Editing a minibinder against a bacterial NADPH-dependent FMN reductase-like protein

A surface that mixes hydrophobic and charged groups poses a chemical problem: a binder has to cover the nonpolar side chains closely without stranding polar groups away from water. The site on this bacterial NADPH-dependent FMN reductase-like domain-containing protein was such a surface, with aromatic and aliphatic residues lying among arginines and exposed loop backbone.

Target sequence: MNDTDSTSTSVVILSCSLNPTSRSHKLGVAAAAFLSARGVPVEVVDLADYNLPMCGGVESFDHPSVKALKAVIDRAAAILVAAPVYNYDLNAAAKNAMELTGASWKEKPVGFLCAAGGQASYMSPIGFANSLMFDFRCYIVPRFVYSTRDDFTEAGEPGPQITERVEQLVTTTLNLARALAWVREQPGT

Starting minibinder, 66 residues: SLQFYARLIGNYIVSEAINKVDENEELREKTLELLRAMPKDDDSEEISKKILESAEEVKEILEEMQ

Structure prediction before any mutation:
Amino acid sequence: MNDTDSTSTSVVILSCSLNPTSRSHKLGVAAAAFLSARGVPVEVVDLADYNLPMCGGVESFDHPSVKALKAVIDRAAAILVAAPVYNYDLNAAAKNAMELTGASWKEKPVGFLCAAGGQASYMSPIGFANSLMFDFRCYIVPRFVYSTRDDFTEAGEPGPQITERVEQLVTTTLNLARALAWVREQPGT
Amino acid sequence: SLQFYARLIGNYIVSEAINKVDENEELREKTLELLRAMPKDDDSEEISKKILESAEEVKEILEEMQ
């Protein structure tokens, strides 16, 4: 959005899996559908389409794909991170995207939509969330959506229980973003 | 640190309250005050204490609503 008088609250969904059949991507699509049905502007960013460089020297921060991603995050009022869990952590692409775009996340609500192989990894987003909170003062929406294979139908779509949890997370995230926008528009106090 | 703790508590309490603010006018008012008190660049002890006091007010209203 490039108009000067926009007051709409928009959400970016970062789909962080580089695998085109990702279950976390399906959670992101479900979140986008929920937002769209309510007239909320939403952008789905599939990191598989961005060809981001590995974060390193100055050249990596100047890459056109990084600048494009920064612009998308900059204009969003809230962020939903849809990511697979690998080795008790979010995937490397998610971390790399945060490192490349860091300041664009400042003071935004962030919710997590995670897909994992088993229940043992349910705390995996916490390290990523801590970095966001302390480096960028993000508002971390608690009650992460954490899904396993059993939460999906035979067709590979999110089942009704996990869909309800996605909708609850998105609702909390959106309400927080709207409240923050209202508070920030108030003069002085 | 106190500043760190205040932000964790404030974040948690706002998140518990934000979906219920339409049910109670006092909750709405106090939740918005808490959000306003959480500035990004002021780590003073004074601001941290205000955040914790505001969070306690919101928490008390939430408990009364249960």
């Amino acid at each position: 959005m490039n108009d000067t008088d926009s007051t709409s609250t928009s959400v970016v969904i970062l789909s962080c899996s580089l695998n085109p059949t990702s279950r976390s991507h399906k959670l992101g699509v479900a979140a986008a559908a929920f937002l769209s049905a309510r007239g909320v502007p939403v952008e789905v960013v599939d990191l598989a389409d961005y060809n981001l460089p590995m974060c390193g020297g100055v050249e990596s921060f100047d890459h056109p794909s990084v600048k494009a991603l920064k612009a998308v995050i900059d204009r969003a009022a809230a962020i939903l991170v849809a990511a697979p869990v690998y080795n008790y952590d979010l995937n490397a692409a998610a971390k790399n995207a945060m490192e490349l775009t860091g300041a664009s996340w400042k003071e935004k609500p962030v919710g997590f939509l995670c897909a994992a192989g088993g229940q043992a990894s349910y705390m995996s987003p916490i390290g990523f969330a801590n970095s966001l909170m302390f480096d960028f003062r993000c508002y971390i929406v608690p009650r992460f959506v954490y899904s396993t294979r059993d939460d999906f139908t035979e067709a590979g779509e999110p089942g009704p229980q996990i869909t309800e949890r996605v909708e609850q997370l998105v609702t909390t995230t959106l309400n927080l973003a709207r409240a923050l926008a209202w508070v920030r528009e108030q003069p002085g106090t | 640190s106190l500043q760190f703790y205040a932000r964790l508590i404030g974040n948690y309490i706002v998140s518990e309250a934000i979906n219920k603010v339409d049910e109670n006018e006092e909750l709405r008012e106090k939740t918005l005050e808490l959000l306003r008190a959480m500035p990004k660049d002021d780590d003073s002890e004074e601001i941290s204490k205000k955040i914790l006091e505001s969070a306690e007010e919101v928490k008390e209203i939430l408990e009364e609503m249960q």

All structures and outcomes were computed rather than measured, with each edit judged from the predicted interface.

The starting binder met the target with two helices and nearby loops. Its first helix ran from the target's Met133 and Phe134 past Pro142 to Asn175 and Leu176, while its second lay against the target's Ala179, Trp182 and Val183. Each candidate was made from the current lead, the best design up to that point, and compared with it.

1. N19L and K40E together were predicted to impair binding severely, and neither was kept. Both sat in binder loops. Asn19 had hydrogen-bonded to the target's Thr172 and Asn175, while Lys40 had rested against the target's Glu107 and bonded through its backbone to Arg137. A leucine side chain cannot form hydrogen bonds, and glutamate might repel Glu107. Either edit could have been responsible, but the candidate could not be placed reliably on the target, so its contacts were unknown.

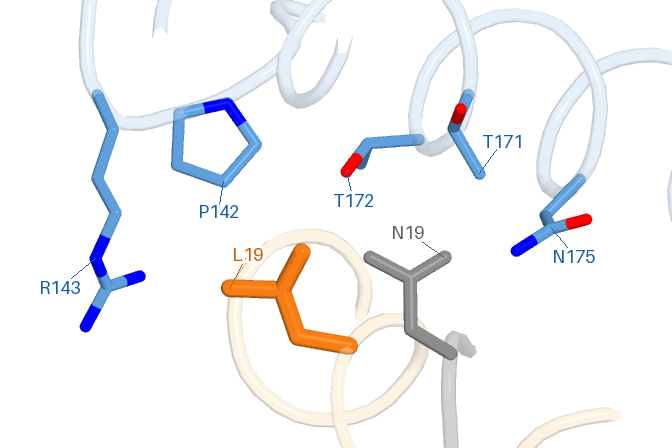
N19L near the target's Thr172 and Asn175, with the old side chain in gray, the new one in orange and target residues in blue. Dashes in these pictures mark polar contacts in a single prediction; some don't hold up in repeat predictions, and the text doesn't count them.

2. R36K, in the second helix, was predicted to be neutral, so the starting design remained the current lead. Lysine lay against the target's Val183 as arginine had, suggesting that either long side chain could supply this contact. The binder's Lys40 lost its contacts with the target's Glu107 and Arg137 at no evident cost.

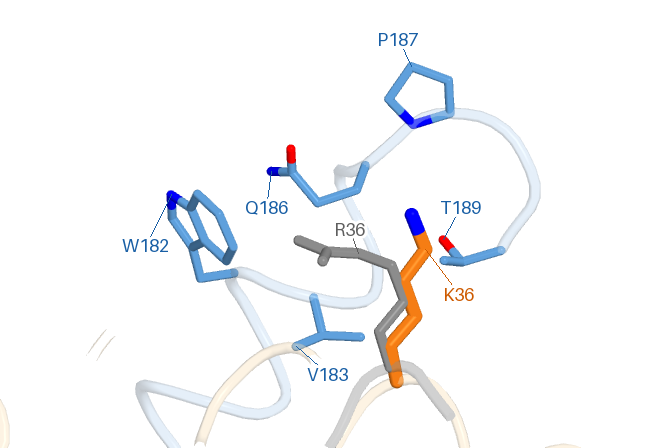
R36K beside the target's Trp182, Val183 and Gln186.

3. N11M, in the first helix, left predicted binding about the same and was not carried forward. Asn11 had touched the target's Met133 and Tyr139 and hydrogen-bonded to the backbone of Ile140. Methionine kept Tyr139 and reached Leu176, but gave up Met133 and the hydrogen bond. New hydrophobic contact may have roughly offset those losses.

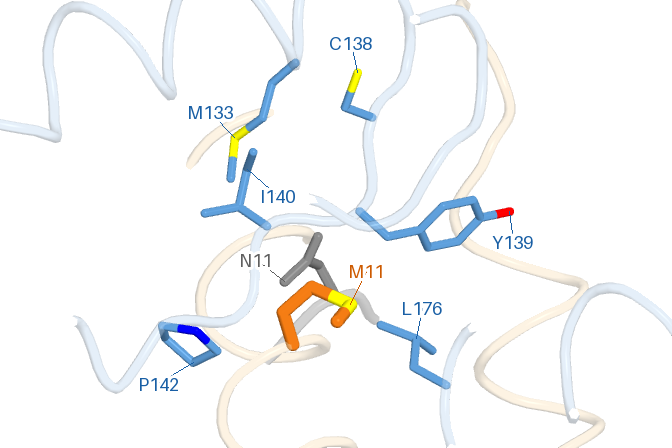
N11M among the target's Met133, Tyr139, Ile140 and Leu176.

4. With N11K and E16Q, both in the first helix, predicted binding was much weaker, and the pair was discarded. E16Q removed the charge behind a salt bridge to the target's Arg143, while N11K put a positive charge where asparagine had nestled against the target's Met133 and Tyr139. Both were plausible costs, but no dependable model of the complex emerged and their effects could not be separated.

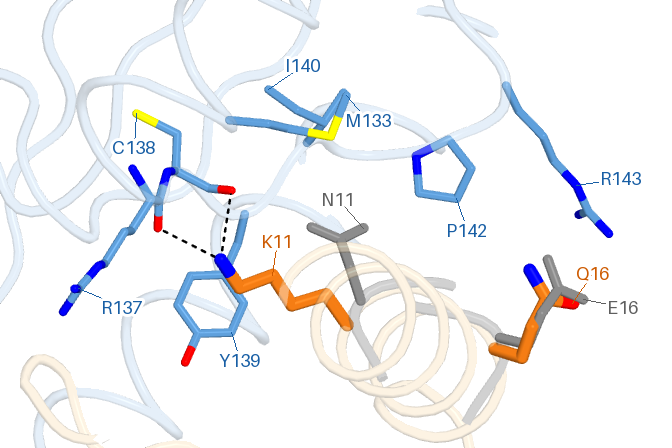
N11K and E16Q with the target's Met133, Tyr139, Ile140 and Arg143.

5. L8F and S15T, also in the first helix, were predicted to improve binding, and this candidate became the current lead. The partners stayed the same: binder position 8 lay on the target's Met133 and position 15 on its Pro142. Phenylalanine offers a broad ring and threonine adds a methyl group, so fuller packing was a reasonable explanation, although neither edit could be credited alone.

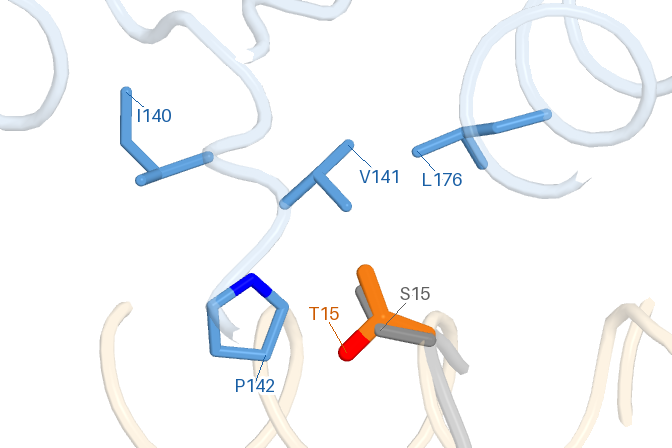
S15T near the target's Val141, Pro142 and Leu176.

6. The pair N11E and K40D was predicted to be beneficial, and both edits were kept. Like asparagine, Glu11 touched the target's Tyr139 and hydrogen-bonded to the Ile140 backbone, but its other packing moved from Met133 and Ile140 to Pro142 and Leu176. Asp40 made no consistent contact, giving up lysine's interactions along with its possibly repulsive approach to the target's Arg184. The binder also shifted, bringing its Phe4 onto the target's Ile126 and Ala129 and its Gln3 onto Phe134. The gain may have come from this new seating, from charge relief, or from both.

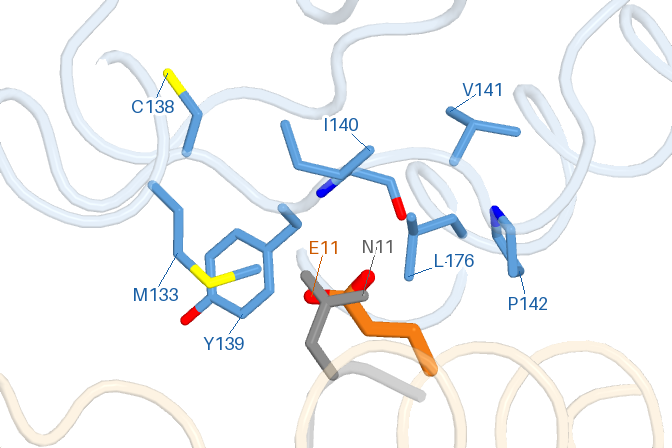
N11E with the target's Tyr139, Ile140, Pro142 and Leu176.

7. E11S made predicted binding stronger and was carried forward. Serine retained only the contact with the target's Leu176, losing even the hydrogen bond to Ile140. Elsewhere, the binder's Met38 met the target's Tyr139, and its Asp43 formed a salt bridge with the target's Arg137, although its Arg7 also came near that positive charge. A small, uncharged residue probably suited this largely nonpolar spot better than glutamate, which is costly to strip of water.

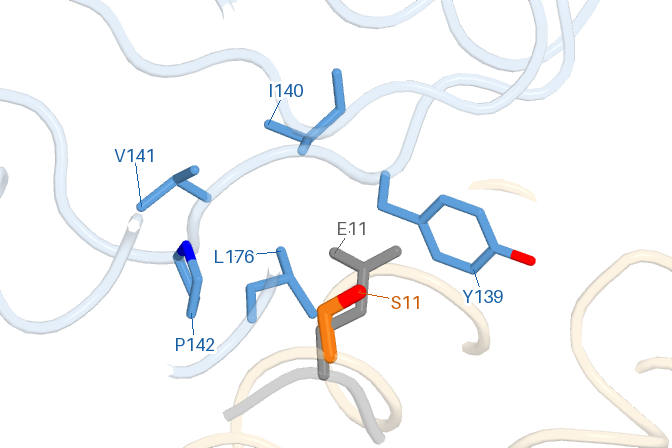
E11S beside the target's Ile140, Pro142 and Leu176.

8. L32Y, in the second helix, was predicted to be strongly deleterious, so leucine stayed. Leu32 had fitted against the target's Trp182, Val183 and Gln186, and tyrosine exchanged Gln186 for Ala179. Contacts changed along the first helix too, where the binder's Phe4 left the target's Ala129 and Ile140. The larger, rigid ring may have disturbed the fit of both helices.

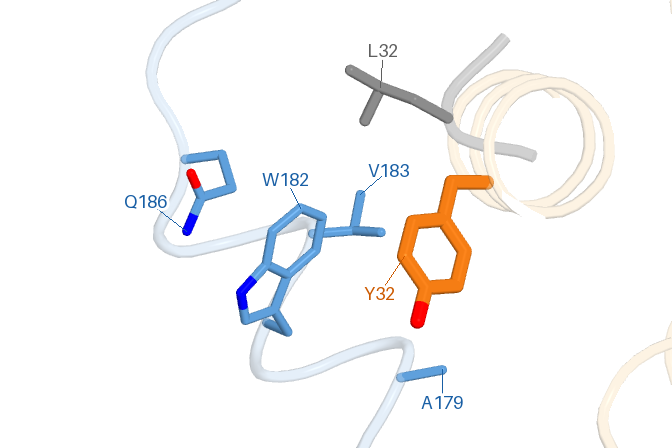
L32Y among the target's Ala179, Trp182, Val183 and Gln186.

9. Predicted binding was weaker with T15R, and the current lead stood. In the shifted arrangement, Thr15 had been lying against the target's Thr172 and Leu176. Arginine kept Thr172 and gained a backbone hydrogen bond to Asn175, but lost Leu176 and brought its charge close to the target's Arg143. The binder's Asn19 also lost its bond to Asn175. Repulsion and poorer hydrophobic packing were both likely contributors.

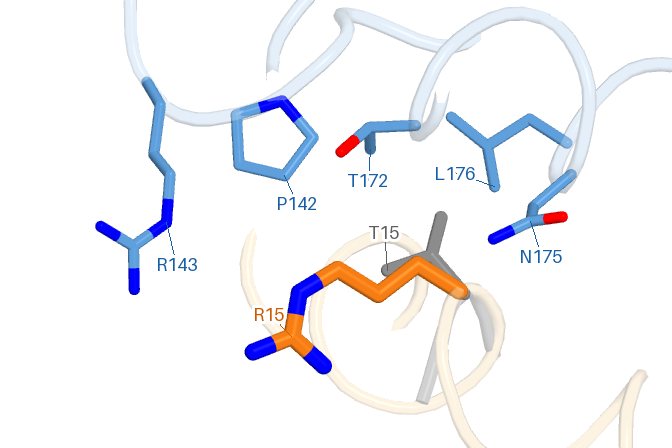
T15R near the target's Arg143, Thr172, Asn175 and Leu176.

10. F8D was predicted to impair binding greatly and was rejected. By this stage the binder's Phe8 lay in a hydrophobic patch formed by the target's Ile140, Pro142 and Phe144, whereas aspartate only grazed Pro142. A short carboxylate presumably left that patch poorly covered and placed a charge where it had no partner.

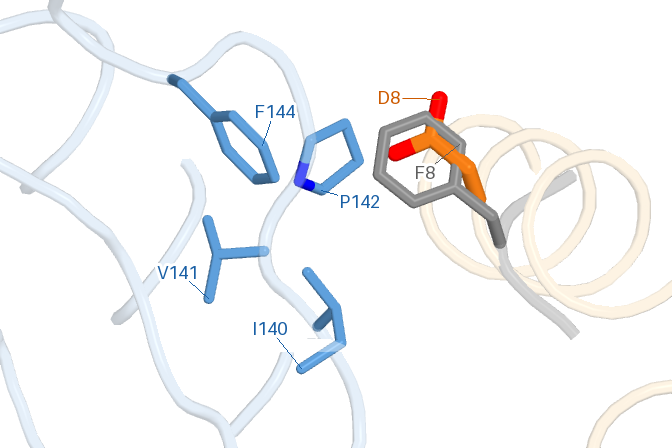
F8D with the target's Ile140, Pro142 and Phe144.

11. I18V, in the first helix, and D41N, in a loop, were together predicted to be deleterious, and both were dropped. Ile18 had spanned the target's Asn175, Arg178, Ala179 and Trp182, but the shorter valine reached only Asn175 and Ala179. Asp41 had formed a salt bridge with the target's Arg137, which neutral asparagine scarcely contacted. Lost packing, lost charge pairing or both could have accounted for the result.

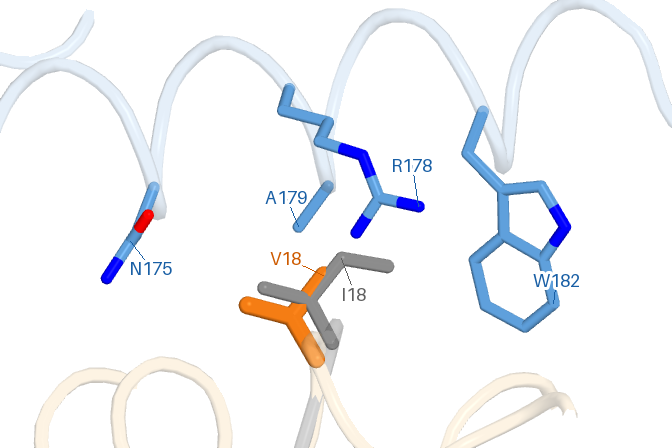
I18V beside the target's Asn175, Arg178, Ala179 and Trp182.

12. P39M, at the end of the second helix, was predicted to improve binding and joined the current lead. Proline had only brushed the target's Arg137 and Tyr139, while methionine settled against Val183 and Thr189. The binder also gained a hydrogen bond from its Arg36 to Thr189, and its Ser11 and Thr15 met the target's Pro142 and Asn175, respectively. The long, flexible side chain seemed to reach surface that proline could not.

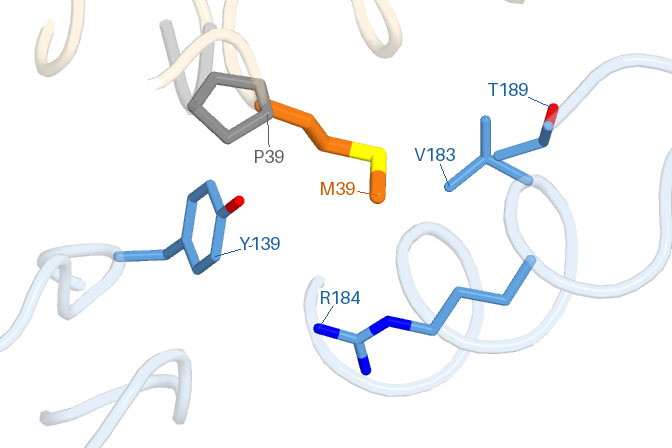
P39M near the target's Tyr139, Val183 and Thr189.

13. D40N was predicted to be neutral, and aspartate was retained. In the current lead, this loop residue had come to hydrogen-bond through its backbone to the target's Arg137, whereas asparagine made only marginal contact there. Neither that bond nor the negative charge appeared to matter much.

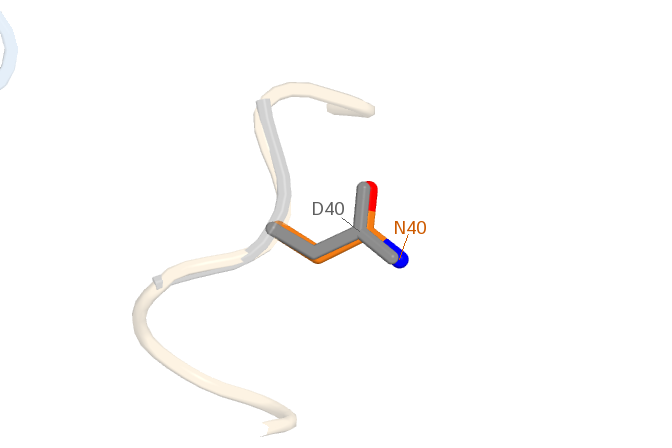
D40N, with no target residue close enough to be drawn.

14. With R28W, in the second helix, predicted binding was far weaker, so arginine stayed. Arg28 had lain against the target's Trp182 and hydrogen-bonded to Gln186, and tryptophan kept only the Trp182 contact. Farther away, the binder's Gln3 left the target's Phe134, and its Phe4 left Ile126 and Ala129. New interactions, including a salt bridge from the binder's Glu16 to the target's Arg143, apparently did not compensate. Arginine's flexible stem and polar tip may have suited this spot better than a bulky ring.

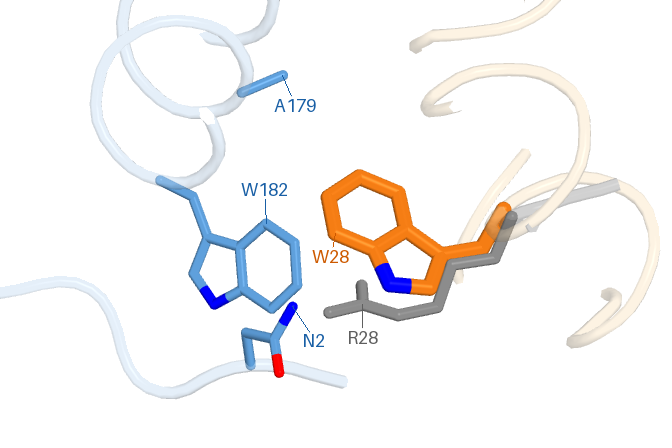
R28W near the target's Ala179 and Trp182, with the old binder laid onto the new pose.

15. M39L was predicted to impair binding and was not adopted. Leucine still touched the target's Val183 but did not reach Thr189. Other contacts also lapsed, including those of the binder's Ser11 with the target's Pro142 and of its Leu32 with Val183. Since both side chains are hydrophobic, methionine's advantage probably lay in its length and unbranched shape.

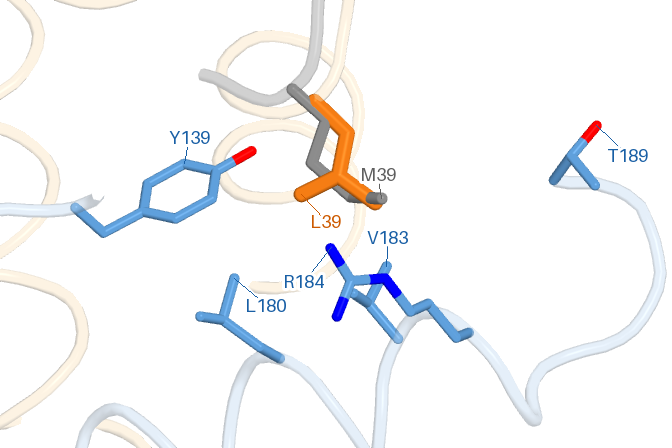
M39L with the target's Leu180, Val183 and Thr189.

16. S11N, which restored the starting residue, was predicted to be strongly deleterious, and serine was kept. Ser11 had sat against the target's Pro142 and Leu176. Asparagine returned to Met133, Tyr139 and Ile140, recovering its hydrogen bond to the Ile140 backbone. The binder shifted as well, with its Phe4 leaving the target's Ile126 and Ala129 for Phe134. This resembled the starting arrangement, suggesting that asparagine satisfied its local chemistry at the expense of the overall fit.

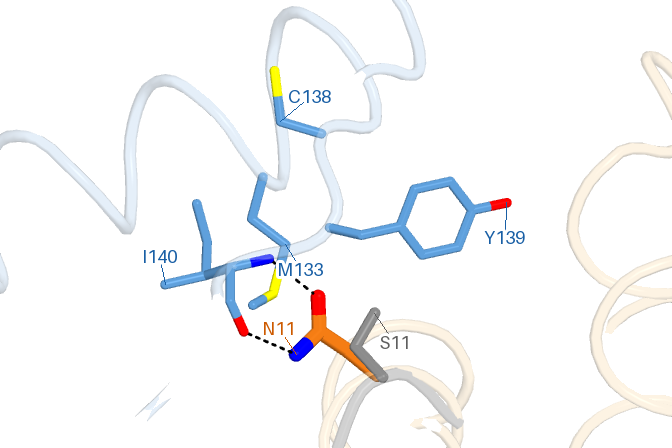
S11N near the target's Met133, Tyr139 and Ile140, with the old binder laid onto the new pose.

The best design overall was candidate 12, which carried L8F, N11S, S15T, P39M and K40D relative to the start. Its interface was modelled with confidence, and its predicted binding was far stronger than that of the starting design.

Final sequence: SLQFYARFIGSYIVTEAINKVDENEELREKTLELLRAMMDDDDSEEISKKILESAEEVKEILEEMQ

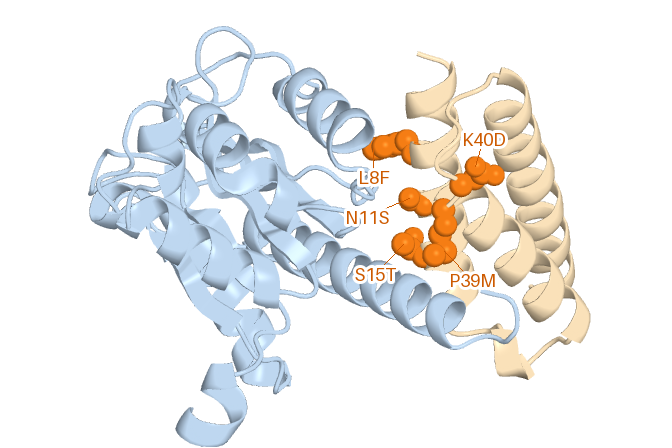
The whole final complex, with the target in pale blue, the binder in pale orange and the side chains that differ from the start as orange spheres.

For this target, the predictions favored closely fitted hydrophobic side chains on both binder helices. The first helix did best with an aromatic residue at position 8 over the target's Ile140, Pro142 and Phe144, a small neutral serine at 11 and a compact threonine at 15. Isoleucine at 18 reached the target's Trp182, although it was tested only in a paired edit. The binder's Phe4, never edited, covered the target's Ile126, Ala129 and Met133. On the second helix, the predictions favored leucine at 32 and a long methionine at 39, together covering the target's Trp182, Val183 and Thr189.

Polar contacts surrounded this packing. The binder's Arg28 bonded to the target's Gln186, its Asn19 bonded to Asn175 and Arg178, and its Asp41 and Asp43 paired with Arg137, though of these only Arg28 was edited alone. Binder positions 36 and 40 tolerated conservative edits. The predictions disfavored a carboxylate at 8, arginine at 15, bulky aromatic rings at 28 or 32, and asparagine at 11 once the binder had shifted, even though it offered a hydrogen bond.